Target, thioredoxin: MEVNDKNFNEEIIESKIPVLIEFWASWCIPCKTIDYLLKELDEEYNGRIKIAKLNIDRNRITPRNYEVTGIPTFLTFKNGEIKEKIVGAQTKQNLIKLIDSVLK

Starting nanobody, numbered sequentially along the chain: EVQLVESGGGLVQAGESLRLSCAASGSSIRDYNAGWYRQPPGKQREGVAAISAIGLASYAESVKGRFAISKANAKNTVYLQMNSLRPEDTAVYYCKVWDDDGEYWGQGTQVTVSS

Predicted complex (target, then binder):
């Protein structure tokens, strides 16, 4: 799901389930592959994780608050708290490790 | 109108470094996004690295950690620092700058990495 600076608190911080969020933009070189992987993982985890994305060209506040310096960047949240931050393209296996870690 | 000229390519050994330059003229590239794309022998052109007008970078997985893009607005130039080169990095490297309205490409510079 897409989120923005206005609804970030409601959708990410106040989420009842753990969250994986991707920071992205249309010019992002690996993001087409990442978008496909995230769609597959969303289906495989079947509601156990909330998978969100935020466009950094359209939203200036949240990327700054979390010191996003490159794209893609992945953050995980549980109970309103950031758990991990990883910068750059990731394999499906690395994304699975990231999700499983926050689900614990 | 922006014209782009790439330079800094050449023949190197695996493990060595090169720095590519993309000199822009005609207009400032300050408000443009910039990127490097490459065409390996017999393959389609692929993205390598990109940087937004405000400095956020993105890299192909195959070059992450080895290559670094930068844009020096004062010199009107885009750079690609290429470290730990591998034979599969062999390609013609093209510079591109773009905004919402259009894009401009350079003519390319050859990089050849021998084993």
């Amino acid at each position: 799901m897409e989120v923005n600076d206005k609804n970030f608190n409601e959708e990410i911080i106040e989420s009842k389930i753990p969250v994986l969020i991707e920071f992205w933009a249309s010019w992002c070189i690996p993001c087409k592959t990442i978008d496909y992987l995230l769609k597959e993982l969303d289906e495989e985890y079947n509601g156990r994780i909330k998978i969100a994305k935020l466009n950094i060209d359209r939203n200036r506040i949240t990327p700054r608050n979390y010191e996003v310096t490159g794209i893609p960047t992945f953050l995980t949240f549980k109970n309103g708290e950031i758990k991990e931050k990883i910068v750059g393209a990731q394999t499906k296996q690395n994304l699975i490790k990231l999700i499983d870690s926050v689900l614990k | 109108e922006v014209q782009l000229v790439e330079s800094g390519g050449g023949l190197v050994q695996a493990g060595e470094s090169l720095r590519l330059s993309c000199a822009a003229s005609g207009s400032s590239i300050r408000d443009y996004n910039a990127g490097w794309y490459r065409q390996p022998p017999g393959k389609q052109r692929e993205g390598v690295a990109a940087i937004s007008a405000i400095g956020l970078a993105s890299y192909a997985e195959s070059v992450k950690g080895r290559f670094a893009i930068s844009k020096a607005n004062a010199k009107n130039t885009v750079y690609l620092q290429m470290n730990s080169l591998r034979p599969e990095d062999t390609a013609v490297y093209y510079c591109k700058v773009w905004d919402d309205d259009g894009e401009y490409w350079g003519q390319g510079t050859q990089v050849t990495v021998s084993s």

All structures and binding changes described here were predicted by computation, and none was measured.

## Mutant 1: p.Ser58Val

In the nanobody's CDR2, Ser58 packed against thioredoxin's Trp27 and Ile71 and hydrogen-bonded to the target backbone at Ile29 and Ile71. With valine there, predicted affinity was far lower. The mutant could not be placed reliably on the target, probably because valine has no hydroxyl to make those bonds. The starting design remained the template, the best design so far.

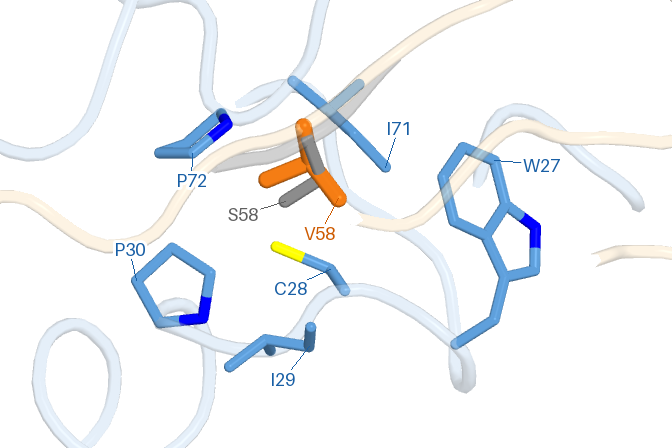
The p.Ser58Val change beside target Trp27, Ile29 and Ile71, with the old side chain gray, the new one orange and target residues blue. In every panel, a dashed line is a polar contact in that particular model; the description keeps to bonds found in a majority of the models.

## Mutant 2: p.Ser58Arg

Arginine replaced the same serine between target Trp27, Ile29 and Ile71. This was predicted to impair binding severely, and no dependable pose emerged. Arginine can donate hydrogen bonds, but its long, charged side chain was likely too large for the site.

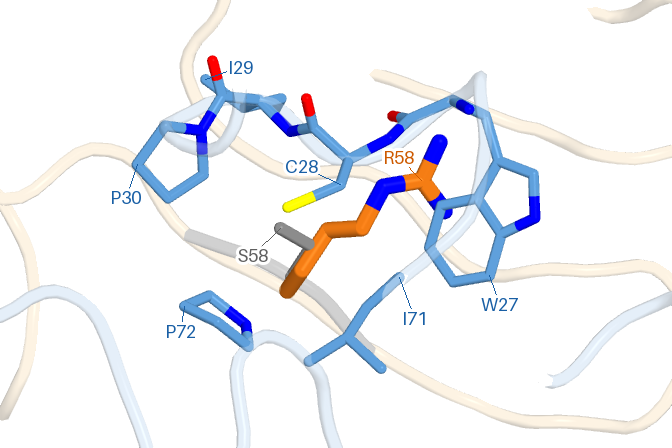
The p.Ser58Arg mutant laid onto the template's pose, near target Trp27, Ile29 and Ile71.

## Mutant 3: p.Gly55Thr

Gly55 in CDR2 only grazed target Thr69. The threonine mutant ranked worse. Its new side chain made no lasting contact with thioredoxin, so the contacts did little to explain the loss. Glycine may have allowed a bend in the loop that a branched residue resists.

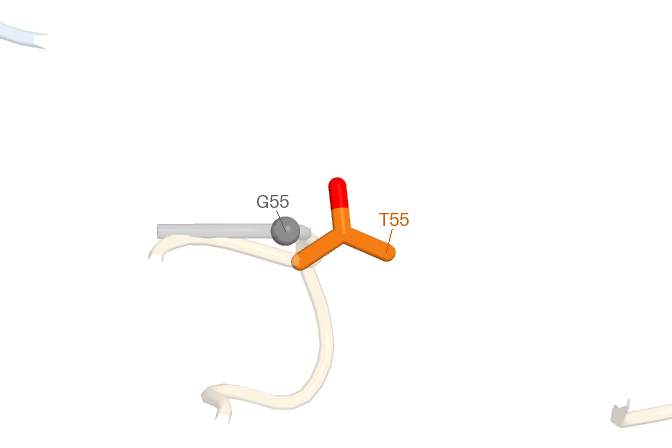
The p.Gly55Thr change, with no target residue close enough to be drawn.

## Mutant 4: p.Ser58Pro

Proline took the place of Ser58, which bonded to the target backbone at Ile29 and Ile71. Predicted affinity fell steeply, and the binding arrangement became uncertain. Proline lacks both a hydroxyl and a backbone NH, and its ring may also have distorted CDR2.

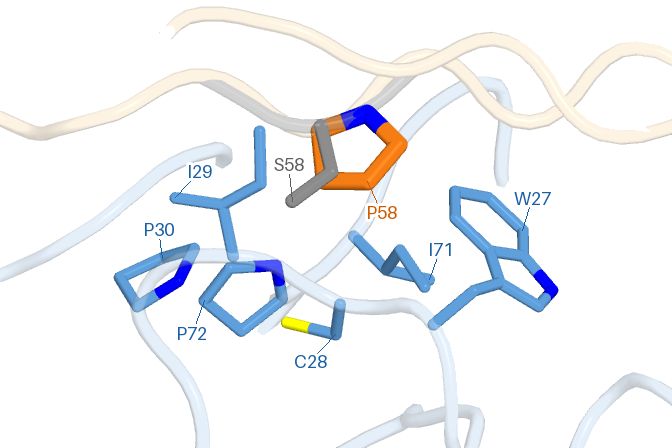
The p.Ser58Pro mutant superimposed on the template's pose, near target Trp27, Ile29 and Ile71.

## Mutant 5: p.Ser52Ile

Ser52, also in CDR2, rested against target Trp27. The change to isoleucine was predicted to weaken binding. Isoleucine touched the same tryptophan and gained no other partner. A hydrophobic group often suits an aromatic neighbor, but here the added bulk may have crowded it.

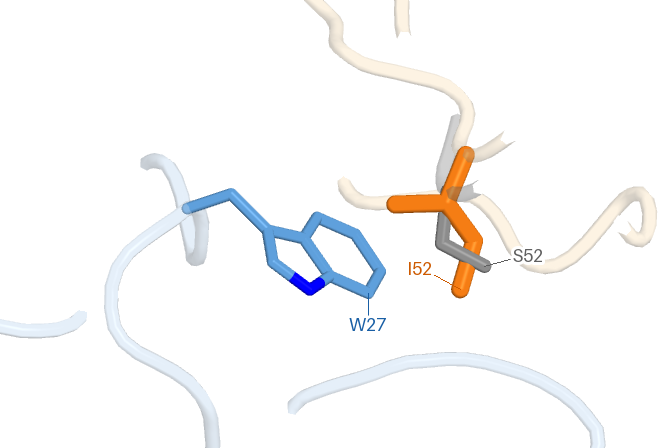
The p.Ser52Ile change next to target Trp27.

## Mutant 6: p.Leu56Phe

The nanobody's Leu56, in CDR2, lay against the target's Ile56 and Thr69. Phenylalanine was predicted to strengthen binding, and this mutant became the template. The ring kept both contacts and also reached target Trp27, Pro63 and Val68. Nearby, binder Ile54 met target Arg60, and binder Ala57 gained a backbone-to-backbone hydrogen bond with target Thr69. The broader side chain probably filled this largely hydrophobic patch better and helped seat the loop.

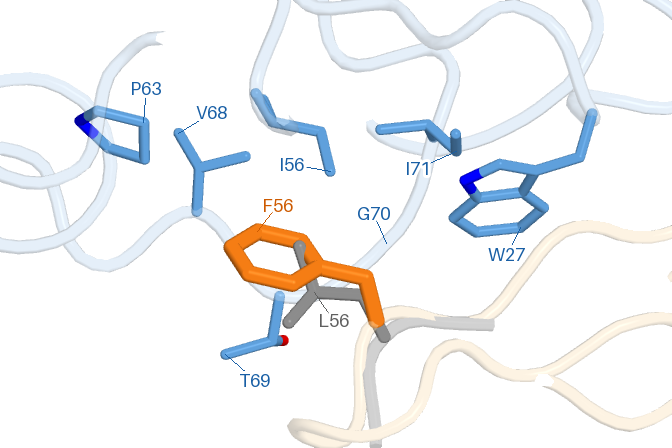
The p.Leu56Phe change among target Trp27, Ile56, Pro63, Val68 and Thr69.

## Mutant 7: p.Asn33Ile

Asn33 in CDR1 had no consistent contact with thioredoxin. Predicted affinity was higher with isoleucine, and the change joined p.Leu56Phe in the template. Ile33 packed against target Trp27, so the gain plausibly came from covering more of that ring with a hydrocarbon side chain.

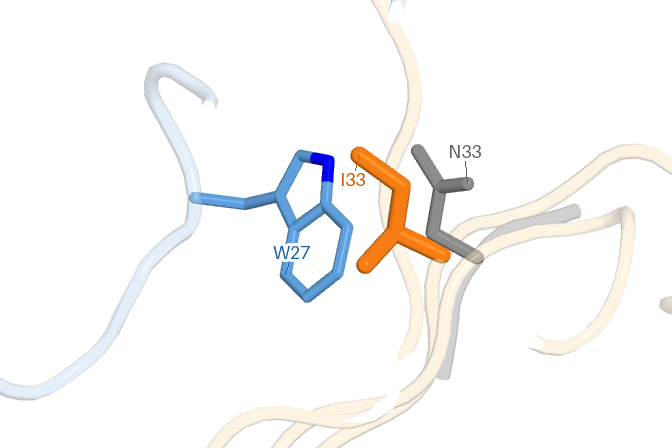
The p.Asn33Ile change beside target Trp27.

## Mutant 8: p.Ile33Arg

The newly introduced Ile33, in contact with target Trp27, was exchanged for arginine. This was predicted to be neutral, and the template kept isoleucine. Arginine still lay against Trp27 and added a salt bridge to target Asp57. Its long stem could apparently stand in for isoleucine, while the cost of stripping water from the charges may have offset the salt bridge.

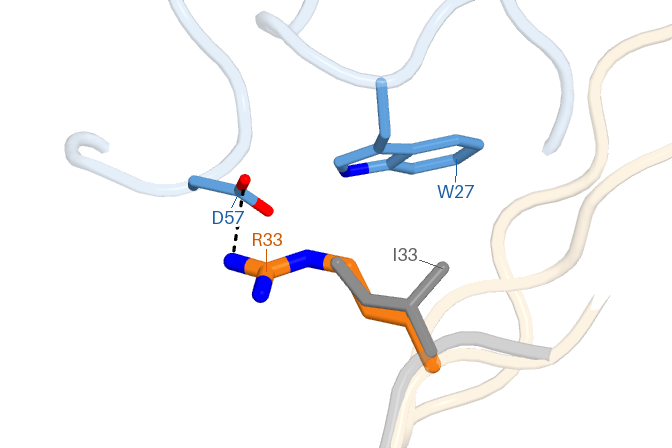
The p.Ile33Arg change with target Trp27 and Asp57.

## Mutant 9: p.Ser52Arg

Arginine was next placed at binder position 52, where serine touched target Trp27. The change was predicted to be strongly deleterious. Arg52 retained that contact and formed a salt bridge with target Asp57, but binder Ala50 lost touch with Trp27, and binder Ala57 lost its backbone bond to target Thr69. Accommodating the large side chain seemed to push CDR2 out of place, at a cost the new charge pair could not repay.

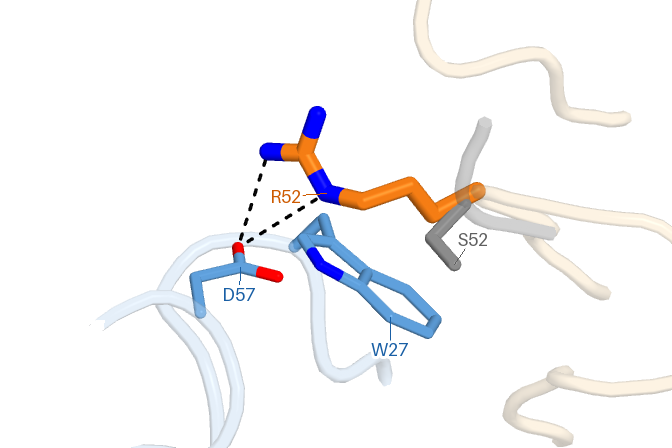
The p.Ser52Arg change with target Trp27 and Asp57.

## Mutant 10: p.Ser58Asn

In the current template, Ser58 touched target Trp27, Cys28 and Ile71 and still bonded to the backbone of Ile29 and Ile71. The asparagine mutant ranked far worse. It preserved both hydrogen bonds, but stopped packing against Ile71, and the nanobody shifted on the target.

Binder Trp98 gained a hydrogen bond to target Ser26, and binder Asp100 a salt bridge to target Arg58. However, binder Phe56 came away from target Ile56, Val68 and Thr69. The longer amide probably satisfied the backbone only by displacing the nanobody and sacrificing that packing.

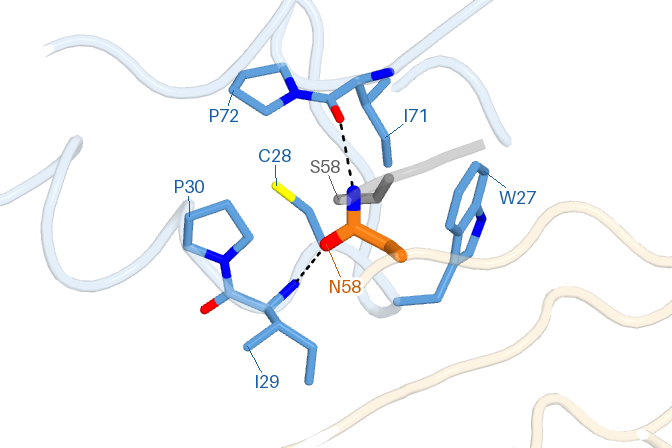
The p.Ser58Asn change near target Trp27, Cys28, Ile29 and Ile71.

## Mutant 11: p.Ala57Thr

Ala57 in CDR2 paired its backbone with that of target Thr69 and Ile71. Threonine was predicted to improve binding and was carried forward in the template. It made the same two bonds and no new contact, so the contacts did not account for the gain. One possibility is that threonine, which favors extended backbones, steadied this strand-like pairing.

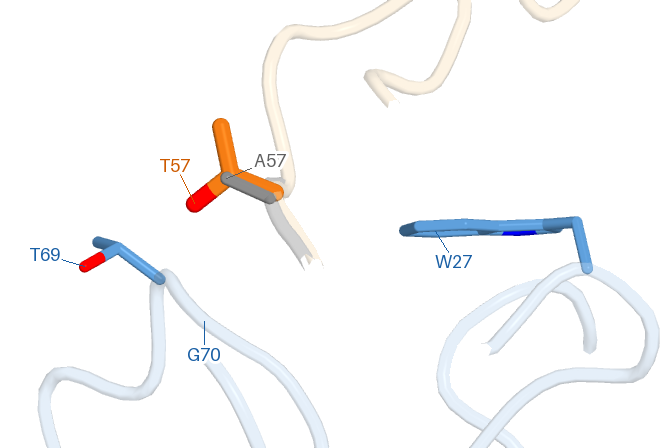
The p.Ala57Thr change near target Trp27, Thr69 and Gly70.

## Mutant 12: p.Ser58Thr

Threonine replaced Ser58, which packed against target Trp27 and Ile71 and bonded to the backbone of Ile29 and Ile71. Predicted affinity was essentially unchanged, so serine stayed. Thr58 kept all those interactions and added packing with target Cys28 and Ile29, while binder Ala50 lost its contact with Ile29. Threonine has nearly the shape of valine, so their different outcomes pointed to the hydroxyl as the key feature, although the two were tried on different templates.

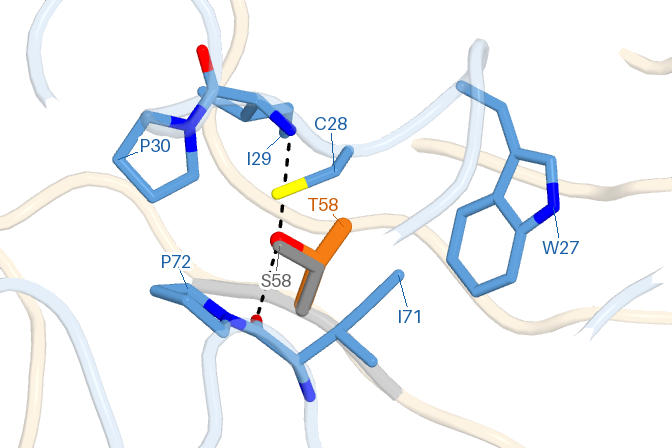
The p.Ser58Thr change near target Trp27, Cys28, Ile29 and Ile71.

## Mutant 13: p.Gly102Asn

Gly102 in CDR3 made no persistent contact with the target. The asparagine mutant ranked about level with the template and was not adopted. Asparagine did not engage thioredoxin either, which suggested that this position lay outside the interface.

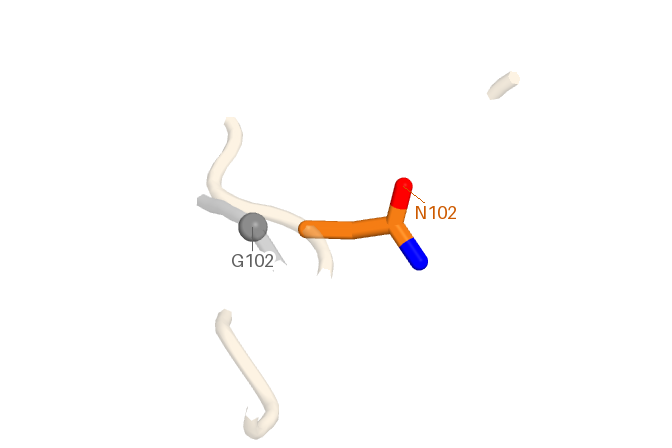
The p.Gly102Asn change, with no target residue near enough to be shown.

## Mutant 14: p.Ile54Val

Ile54 in CDR2 only brushed target Arg60 in this template. Shortening it to valine was predicted to be neutral, and isoleucine was retained. Valine touched Arg60 just as lightly, so the missing carbon had probably contributed little.

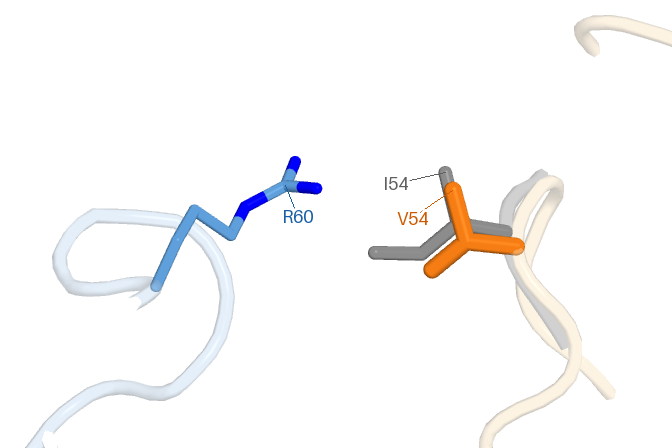
The p.Ile54Val change beside target Arg60.

## Mutant 15: p.Ser52Leu

Leucine was substituted for Ser52, against target Trp27. This was predicted to weaken binding greatly, and the model found no convincing pose. Isoleucine, arginine and leucine had all fared worse than serine here, suggesting too little room for a large side chain, whether hydrophobic or charged.

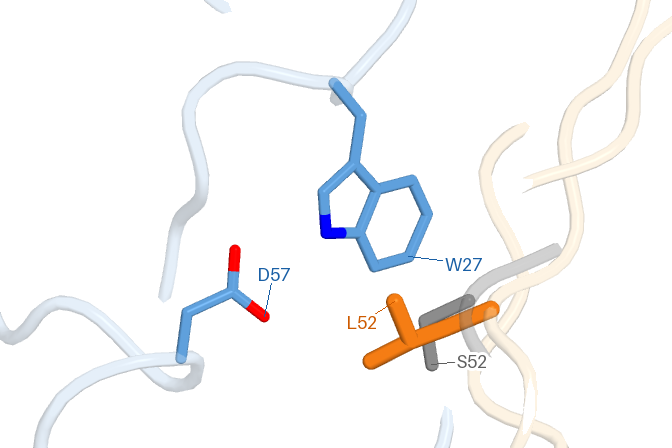
The p.Ser52Leu change near target Trp27 and Asp57.

## Mutant 16: p.Ser58Trp

Tryptophan replaced Ser58, the hydrogen-bonding partner of the target backbone at Ile29 and Ile71. The mutant ranked much worse, and its position on thioredoxin was unresolved. The bulky indole most likely could neither fit the site nor reproduce the hydroxyl's bonds.

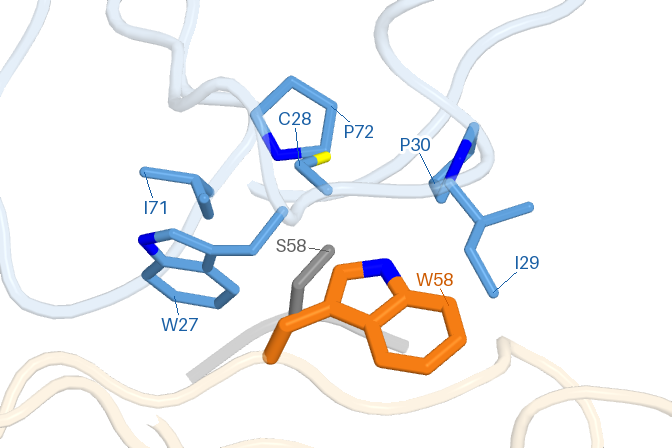
The p.Ser58Trp change near target Trp27, Ile29 and Ile71.

## The resulting design

The best design was mutant 11, carrying p.Asn33Ile+p.Leu56Phe+p.Ala57Thr. It ranked far better than the starting nanobody, and its interface was predicted with confidence.

Final sequence: EVQLVESGGGLVQAGESLRLSCAASGSSIRDYIAGWYRQPPGKQREGVAAISAIGFTSYAESVKGRFAISKANAKNTVYLQMNSLRPEDTAVYYCKVWDDDGEYWGQGTQVTVSS

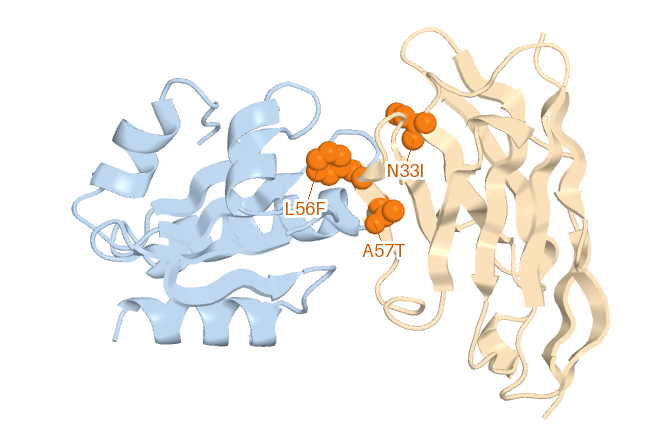
The whole final complex, with thioredoxin pale blue, the nanobody pale orange and the side chains changed from the start as orange spheres.

## What the predictions favored

Thioredoxin's Trp27 was the center of the modelled interface, contacted by binder Ile33, Ala50, Ser52, Phe56, Ser58 and Trp98. CDR2 supplied most of the contacts. At the edge, framework Glu61 touched target Ala89, and framework Lys64 touched Gly88 and bonded to the Ala89 backbone, though neither binder position was varied.

The predictions favored a small hydroxyl residue, serine or threonine, at binder position 58 to meet the target backbone at Ile29 and Ile71. At position 56 they preferred an aromatic ring spanning target Trp27, Ile56, Pro63, Val68 and Thr69. Position 57 did better with threonine than alanine, its backbone paired with target Thr69 and Ile71. Position 33 benefited from a side chain that reached Trp27, with isoleucine and arginine about equal. The changes tried at 54 and 102 made little difference.

The changes to avoid were adding bulk at binder position 52, removing the hydroxyl at 58 and replacing Gly55 with threonine. New salt bridges brought no predicted gain, and where they came with lost CDR2 packing, the mutants ranked far worse.